# Editing a nanobody against ferrous iron transport protein A

The surface covered by this nanobody comprised part of a helix, the loop after it and neighboring strands and loops of ferrous iron transport protein A from Oscillospiraceae. It offered a small uncharged patch flanked by charged side chains.

Target sequence: MITTADRLAPGESGYIEKLLVSGARRSRLLDLGLTPGALLTAGVSSPFGDPVTVTVRGCTVGLRRSQAKSIRLAVRK

Starting nanobody: QVQLQESGGGLVQPGGSLRLSCAASGSISSIHALGWYRQPPGKQREWVATITRGGYINYADSVKGRFAISRDNAKNTVYLQMNDLKPEDTAVYYCNAIIKRDESWGQGTQVTVSS

Modelled complex:
Amino acid sequence: MITTADRLAPGESGYIEKLLVSGARRSRLLDLGLTPGALLTAGVSSPFGDPVTVTVRGCTVGLRRSQAKSIRLAVRK
Amino acid sequence: QVQLQESGGGLVQPGGSLRLSCAASGSISSIHALGWYRQPPGKQREWVATITRGGYINYADSVKGRFAISRDNAKNTVYLQMNDLKPEDTAVYYCNAIIKRDESWGQGTQVTVSS
């Protein structure tokens, strides 16, 4: 039931459980709504696998794989 | 640097209502989101509701339609209005603030729903 954003297949979704991103990017992601209960949907993968794209609240954001690993998700039934 | 103080817990009959309050103090400008978690007896703490700085709101499925989170910015207070309470809602309710580097937690307030 618990996973991370880098492990979602394209089009798969999860609800944000906790944002573990550190550093300067953390505040920007929180302001975009990456907070508990927000639905995160994995986008189409880059041909090279990096960046990982995700959509939250209608906004698509490119993340490095390391950042996507720091977004903990709950996958609901 | 953010201190949270919950209030409003108590004993209520099934079908009843309670309003929890959480007053925030300290570095208020650093708060990105406020929310509520609960810990039922013998179970893990679980997320209940979150309200972001911009006013975006999310609820756990188990409380959606019965609970309402709101915020009074003038008082730096977040509320949880709990309606149609059920025995399953019995828990210690914790206020949570998400800030730049970490989180802050209140001490908790007991809600008991029993005949």

The target's Leu30, Thr35, Pro36 and Gly37 formed the patch, with acidic Asp31 and basic Lys18, Arg26, Arg57 and Arg76 around it. Numbering is sequential along each chain and follows no antibody scheme.

Each candidate was made by editing the incumbent, the best nanobody so far, and was compared with it. All structures and effects on binding were computed, and none was tested experimentally.

## 1. Arg53Val

The binder's Arg53, in CDR2, formed a salt bridge with target Asp31. With valine there, predicted binding was far weaker. No reliable pose emerged, plausibly because a short, neutral side chain could not replace the charge pair.

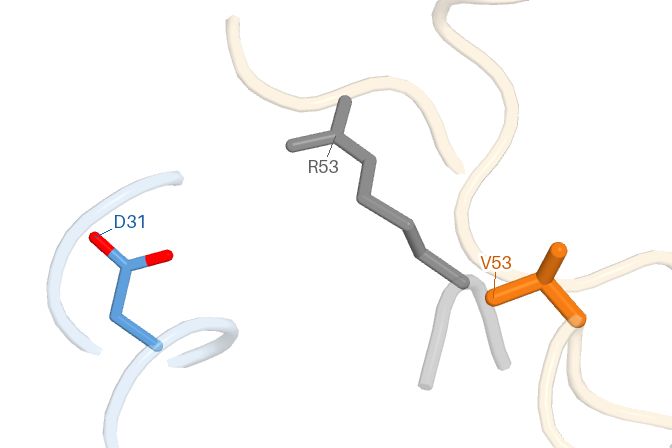
Arg53Val beside target Asp31, with the old side chain gray, the new one orange and target residues blue. These views use one predicted model apiece and draw its polar contacts as dashes; the text counts only contacts that most of the models share.

## 2. Glu103Tyr

Tyrosine replaced Glu103 of CDR3, the salt-bridge partner of target Lys18. The predicted effect was strongly negative. The nanobody could not be placed with confidence, and either lost charge or added bulk may have been responsible.

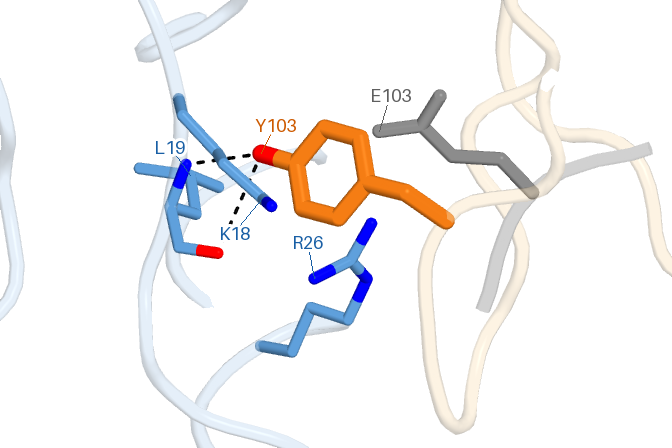
Glu103Tyr with target Lys18, Leu19 and Arg26.

## 3. Tyr59Gly/Lys100Arg

The binder's Tyr59 had no consistent target contact, while its Lys100 hydrogen-bonded through the backbone to target Arg26. Editing both was heavily disfavored by the calculation. The pose was uncertain. Glycine may have loosened the end of CDR2, but its effect could not be separated from the arginine's.

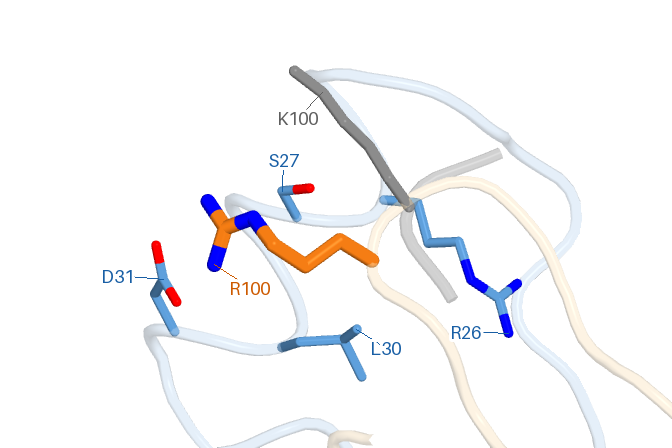
Lys100Arg with target Arg26, Ser27, Leu30 and Asp31.

## 4. Arg53Ile/Glu103Asp

This candidate altered the binder's salt-bridge partners for target Asp31 and Lys18. The modelled interface deteriorated sharply, leaving no dependable pose. Isoleucine removed one charge and aspartate shortened the reach of the other, so both bridges may have suffered.

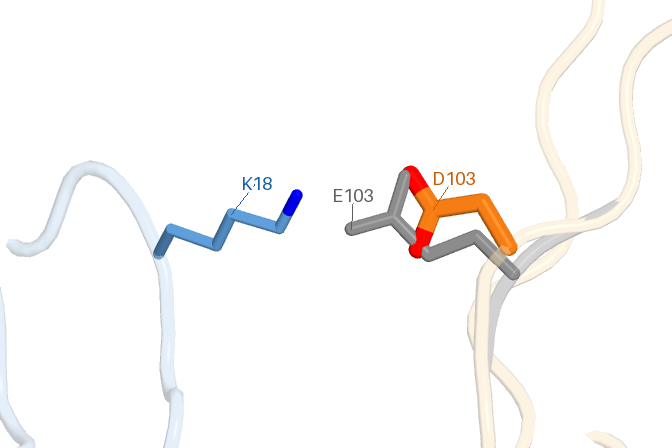
Glu103Asp near target Lys18, overlaid on the incumbent's pose.

## 5. Ile98Phe

Ile98 in CDR3 rested against target Leu30 and Pro36. Phenylalanine was computed to be highly unfavorable there. No convincing complex formed, perhaps because a rigid ring, although also hydrophobic, did not fit the space that isoleucine filled.

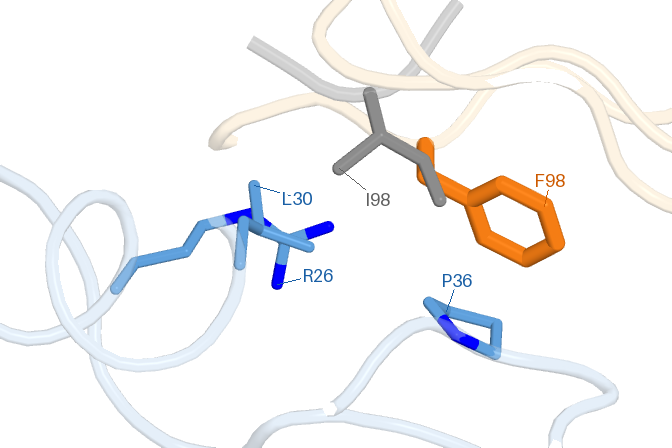
Ile98Phe with target Arg26, Leu30 and Pro36.

## 6. Asn58Ser

The binder's Asn58 lay against target Gly37. Shortening it to serine made predicted binding much weaker, with no settled pose. Glycine leaves the target backbone exposed to close packing, and serine may have been too short to reach it.

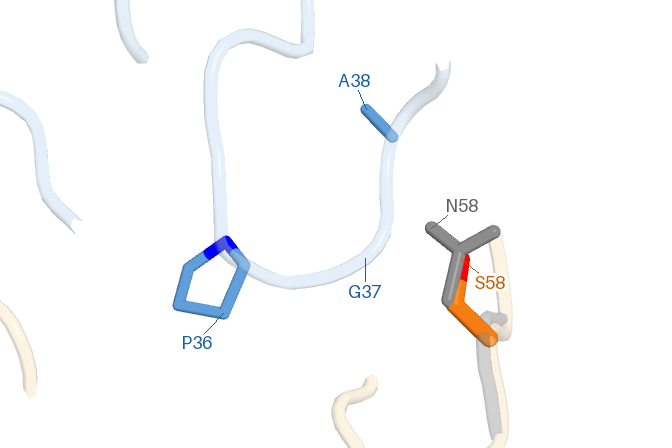
Asn58Ser on the incumbent's pose, with target Pro36, Gly37 and Ala38.

## 7. Arg53Asn/Tyr56Asn

In CDR2, Arg53 paired with target Asp31 and Tyr56 leaned on target Arg57. Placing asparagine at both had a large negative predicted effect. The binding geometry was unresolved, and losing the charge, the aromatic surface or both could explain the result.

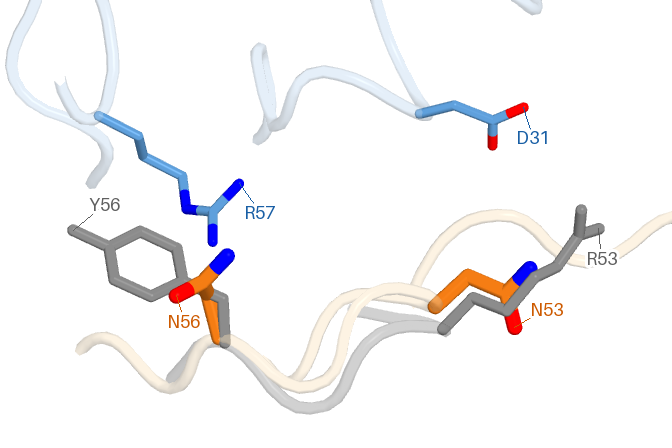
Arg53Asn/Tyr56Asn on the incumbent's pose, with target Asp31 and Arg57.

## 8. His32Tyr/Ala33His

His32 of CDR1 packed against target Ser27 and Leu30 and hydrogen-bonded to Asp31, while its neighbor Ala33 grazed target Thr35. The double edit was strongly disfavored by the calculation and gave no trustworthy pose. Both side chains grew, so crowding against the helix and loop was a possible cause.

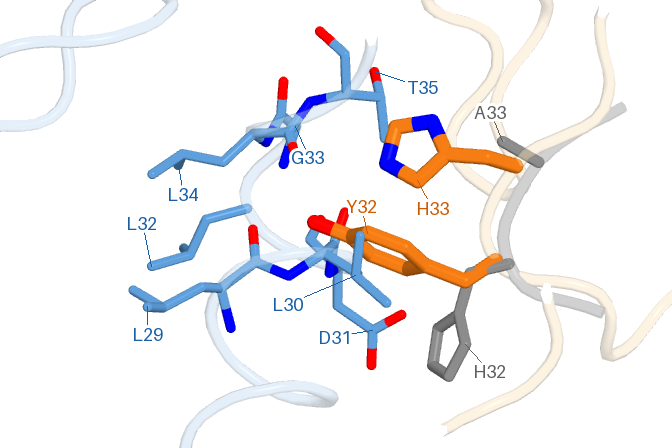
His32Tyr/Ala33His on the incumbent's pose, with the target stretch from Leu29 to Thr35.

## 9. Arg53Gly/Asp102Thr

Glycine replaced the arginine that bridged to target Asp31, and threonine replaced Asp102 of CDR3, which only brushed target Arg26. Predicted binding was far weaker, and the nanobody's placement was unclear. The lost bridge was a likely contributor, though this pair alone could not establish that.

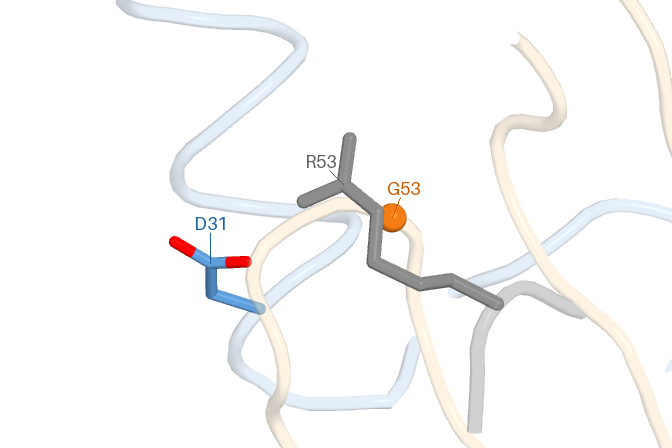
Arg53Gly, one edit of the pair, beside target Asp31.

## 10. Arg53Gly

Here the binder's side chain facing target Asp31 was removed with no accompanying edit. This was computed to be very unfavorable, again without a reliable pose. Arg53Gly was therefore sufficient for a large loss. Valine, isoleucine, asparagine and glycine all lacked arginine's charge and reach, suggesting that these properties mattered.

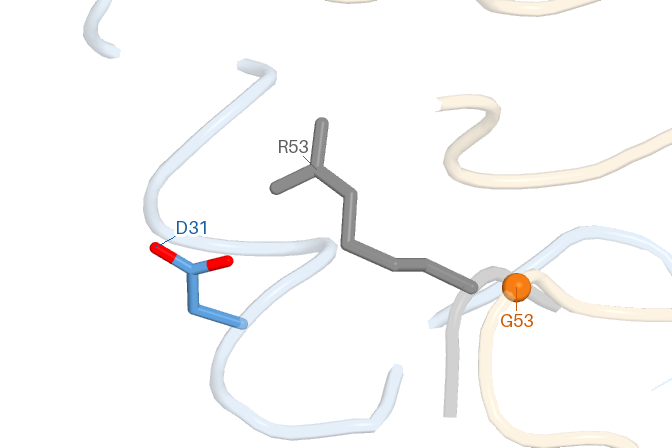
Arg53Gly beside target Asp31.

## 11. Ile99Leu/Arg101Asp

In CDR3, the backbone of Ile99 hydrogen-bonded to target Arg26, which the binder's Arg101 scarcely contacted. The modelled interface improved, and both edits entered the new incumbent. Leu99 kept the backbone bond and Asp101 remained a marginal contact, so the contacts did not explain the gain. Reversing a positive charge near target Arg26 may have eased repulsion, but neither edit was tried alone.

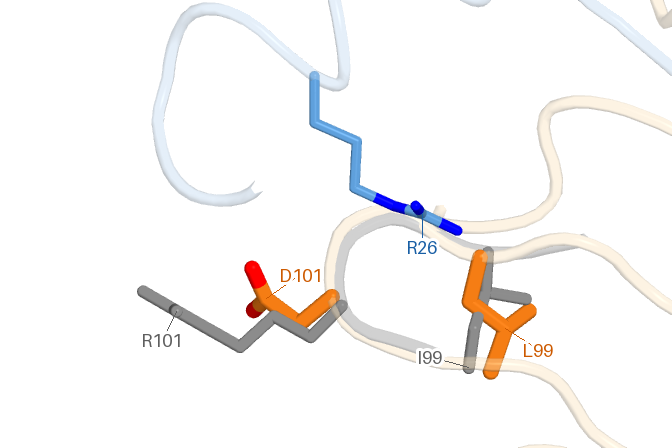
Ile99Leu/Arg101Asp beside target Arg26.

## 12. Glu103Trp

In this incumbent, Glu103 made only a glancing contact with target Lys18. Tryptophan in its place was heavily disfavored by the calculation. As with tyrosine, no clear pose was found, suggesting that a large neutral ring suited this basic neighborhood poorly.

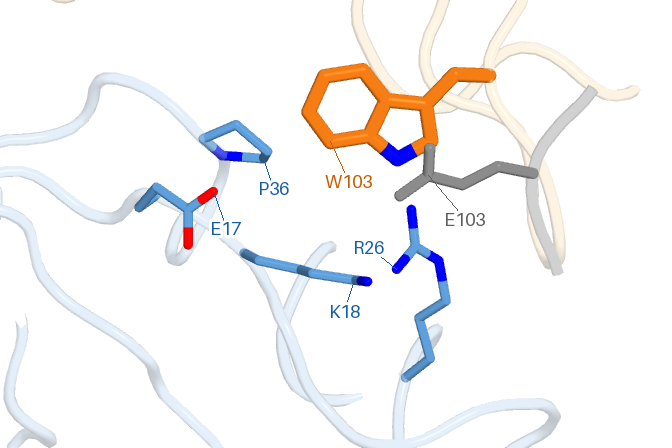
Glu103Trp with target Glu17, Lys18, Arg26 and Pro36.

## 13. His32Val/Thr50Arg

The binder's His32 engaged target Ser27, Leu30 and Asp31, whereas its Thr50 skimmed target Thr35 and Pro36. With both edited, the modelled interface deteriorated severely and the pose became uncertain. Valine could not supply histidine's hydrogen bond, and arginine may have crowded the uncharged patch; either could have been responsible.

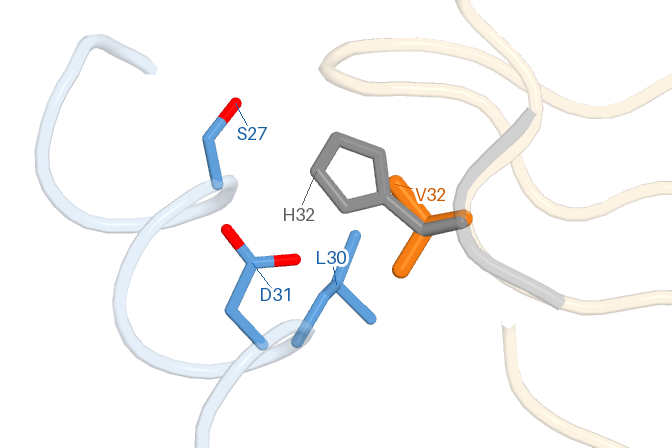
His32Val on the incumbent's pose, with target Ser27, Leu30 and Asp31.

## 14. Gly54Lys

Gly54 of CDR2 had no lasting contact with the target. With lysine there, predicted binding was stronger, and this candidate became the incumbent. Lys54 packed against target Asp31, and the binder's Tyr56 gained contact with target Gly33. Extra positive charge near the aspartate probably helped, although no new salt bridge appeared.

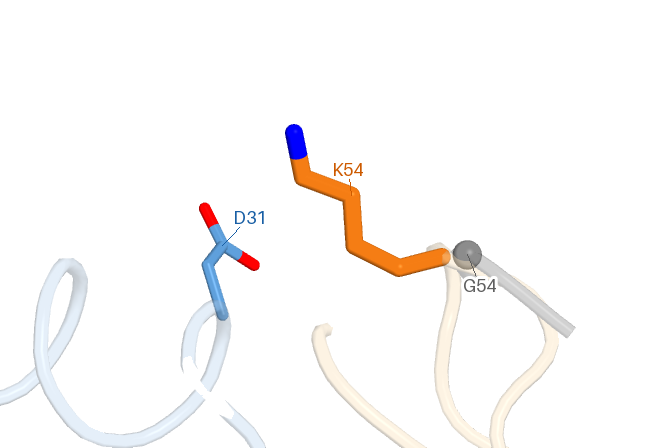
Gly54Lys beside target Asp31.

## 15. Asp101Ser/Glu103Asp

The incumbent's Asp101 lightly touched target Arg26, and its Glu103 again bridged to target Lys18. The predicted effect of editing both was strongly negative.

Ser101 grazed target Ser22 and Arg26, while Asp103 paired with Arg26 instead of Lys18. The binder's Lys100 gained packing and a backbone-to-backbone hydrogen bond with target Gly23, but Lys54 and Tyr56 lost their respective contacts with target Asp31 and Gly33. A rearranged CDR3 may have shifted the binder at CDR2's expense.

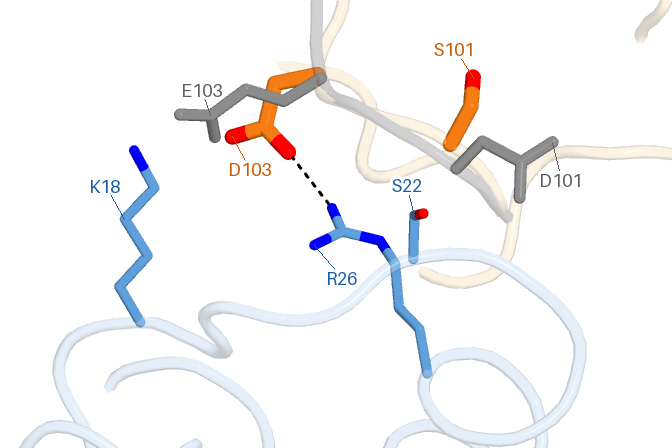
Asp101Ser/Glu103Asp with target Lys18, Ser22 and Arg26.

## 16. Asn58His

Histidine replaced the binder's Asn58, which sat against target Gly37. The edit was computed to be highly unfavorable and yielded no credible pose. Since smaller serine had also fared badly, this site seemed to require asparagine's particular size and polar groups.

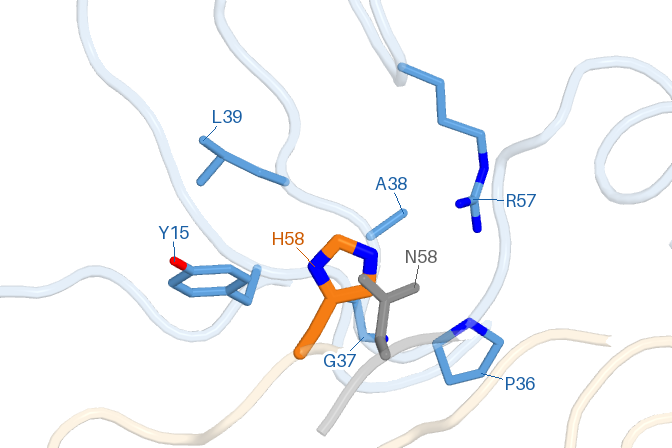
Asn58His with target residues including Pro36, Gly37 and Ala38.

## 17. Tyr56Phe

This edit removed the hydroxyl from the binder's Tyr56, which lay against target Gly33 and Arg57. Predicted binding was essentially unchanged, and the incumbent kept tyrosine. Phe56 made the same contacts, implying that the ring did most of the work.

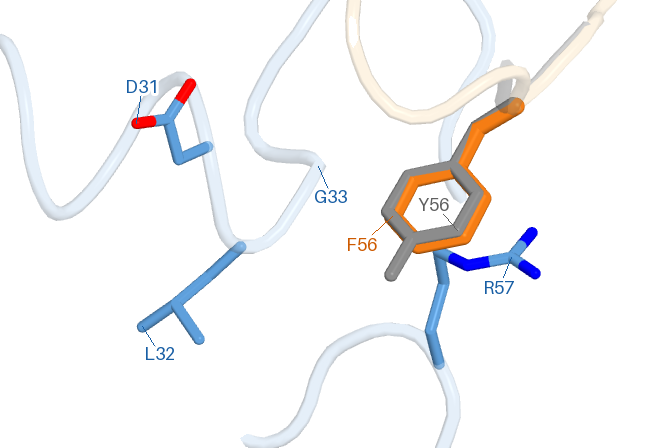
Tyr56Phe with target Asp31, Leu32, Gly33 and Arg57.

## 18. Asp102Val

The binder's Asp102 now hydrogen-bonded through its backbone to target Arg26. Valine made predicted binding weaker and was not kept. It only brushed Arg26, and the binder's Glu103 lost its bridge to target Lys18. A branched, neutral side chain may have altered the loop's shape or its attraction to this basic region.

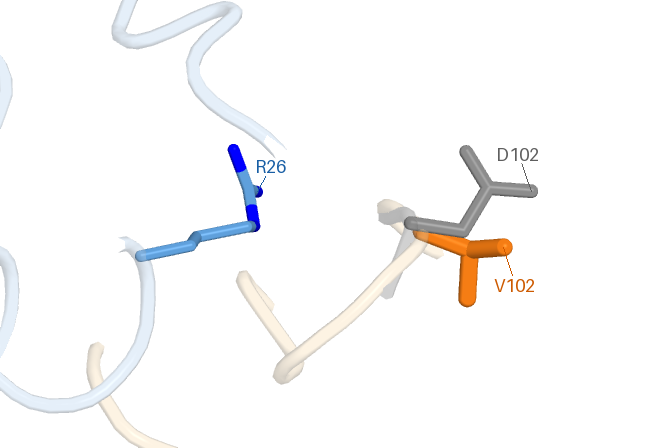
Asp102Val beside target Arg26.

## 19. Thr50Ile

Thr50 of CDR2 was in faint contact with target Thr35 and Pro36. Isoleucine there was strongly disfavored by the calculation.

Ile50 packed against both residues, and target Gly23 gained packing from the binder's Lys100 and a hydrogen bond between its backbone and the binder's Asp101. However, the binder's His32 lost its hydrogen bond to target Asp31, and its Thr52 and Asn58 came away from target Thr35 and Gly37. Tighter packing at one spot apparently displaced more valuable contacts.

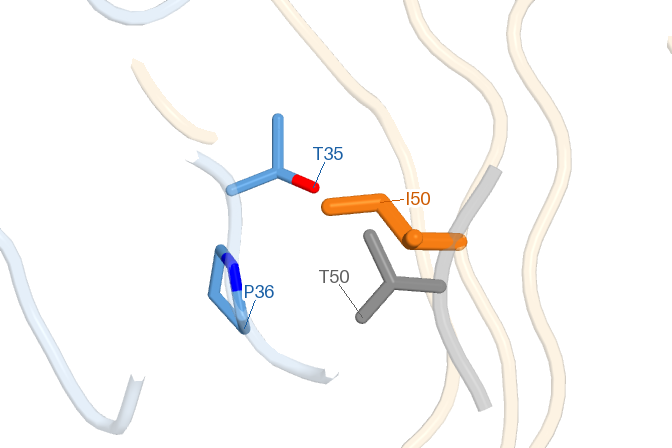
Thr50Ile with target Thr35 and Pro36.

## The final design and what the predictions favored

The best design carried Gly54Lys/Ile99Leu/Arg101Asp. Its interface was modelled with confidence, and its predicted binding was far stronger than the starting nanobody's.

Final sequence: QVQLQESGGGLVQPGGSLRLSCAASGSISSIHALGWYRQPPGKQREWVATITRKGYINYADSVKGRFAISRDNAKNTVYLQMNDLKPEDTAVYYCNAILKDDESWGQGTQVTVSS

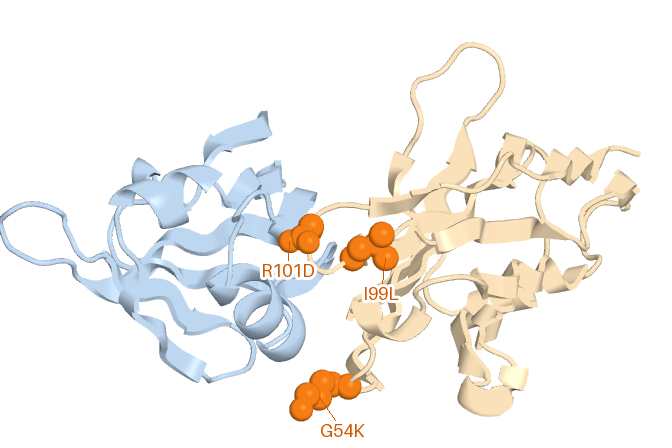
The final complex, with the target pale blue, the binder pale orange and the side chains that differ from the start as orange spheres.

Over the target's uncharged patch, the predictions favored keeping the binder's aliphatic Ile98, polar Asn58 and small Thr50. The binder's Trp47 and Thr52 also packed there, and its Asp61 paired with target Arg76, but these positions were never edited.

Around target Asp31, they favored a hydrogen-bonding His32 and long, positive side chains at binder positions 53 and 54. Nearby, position 56 was served about equally by tyrosine or phenylalanine. Facing target Arg26 and Lys18, they favored a CDR3 with backbone hydrogen bonds from positions 99, 100 and 102, and an acidic run of Asp101, Asp102 and Glu103.

The changes to avoid, by these predictions, were removing the binder's charges at 53, 102 or 103, resizing Asn58, and adding bulk at 50 or 98, even where that created new contacts.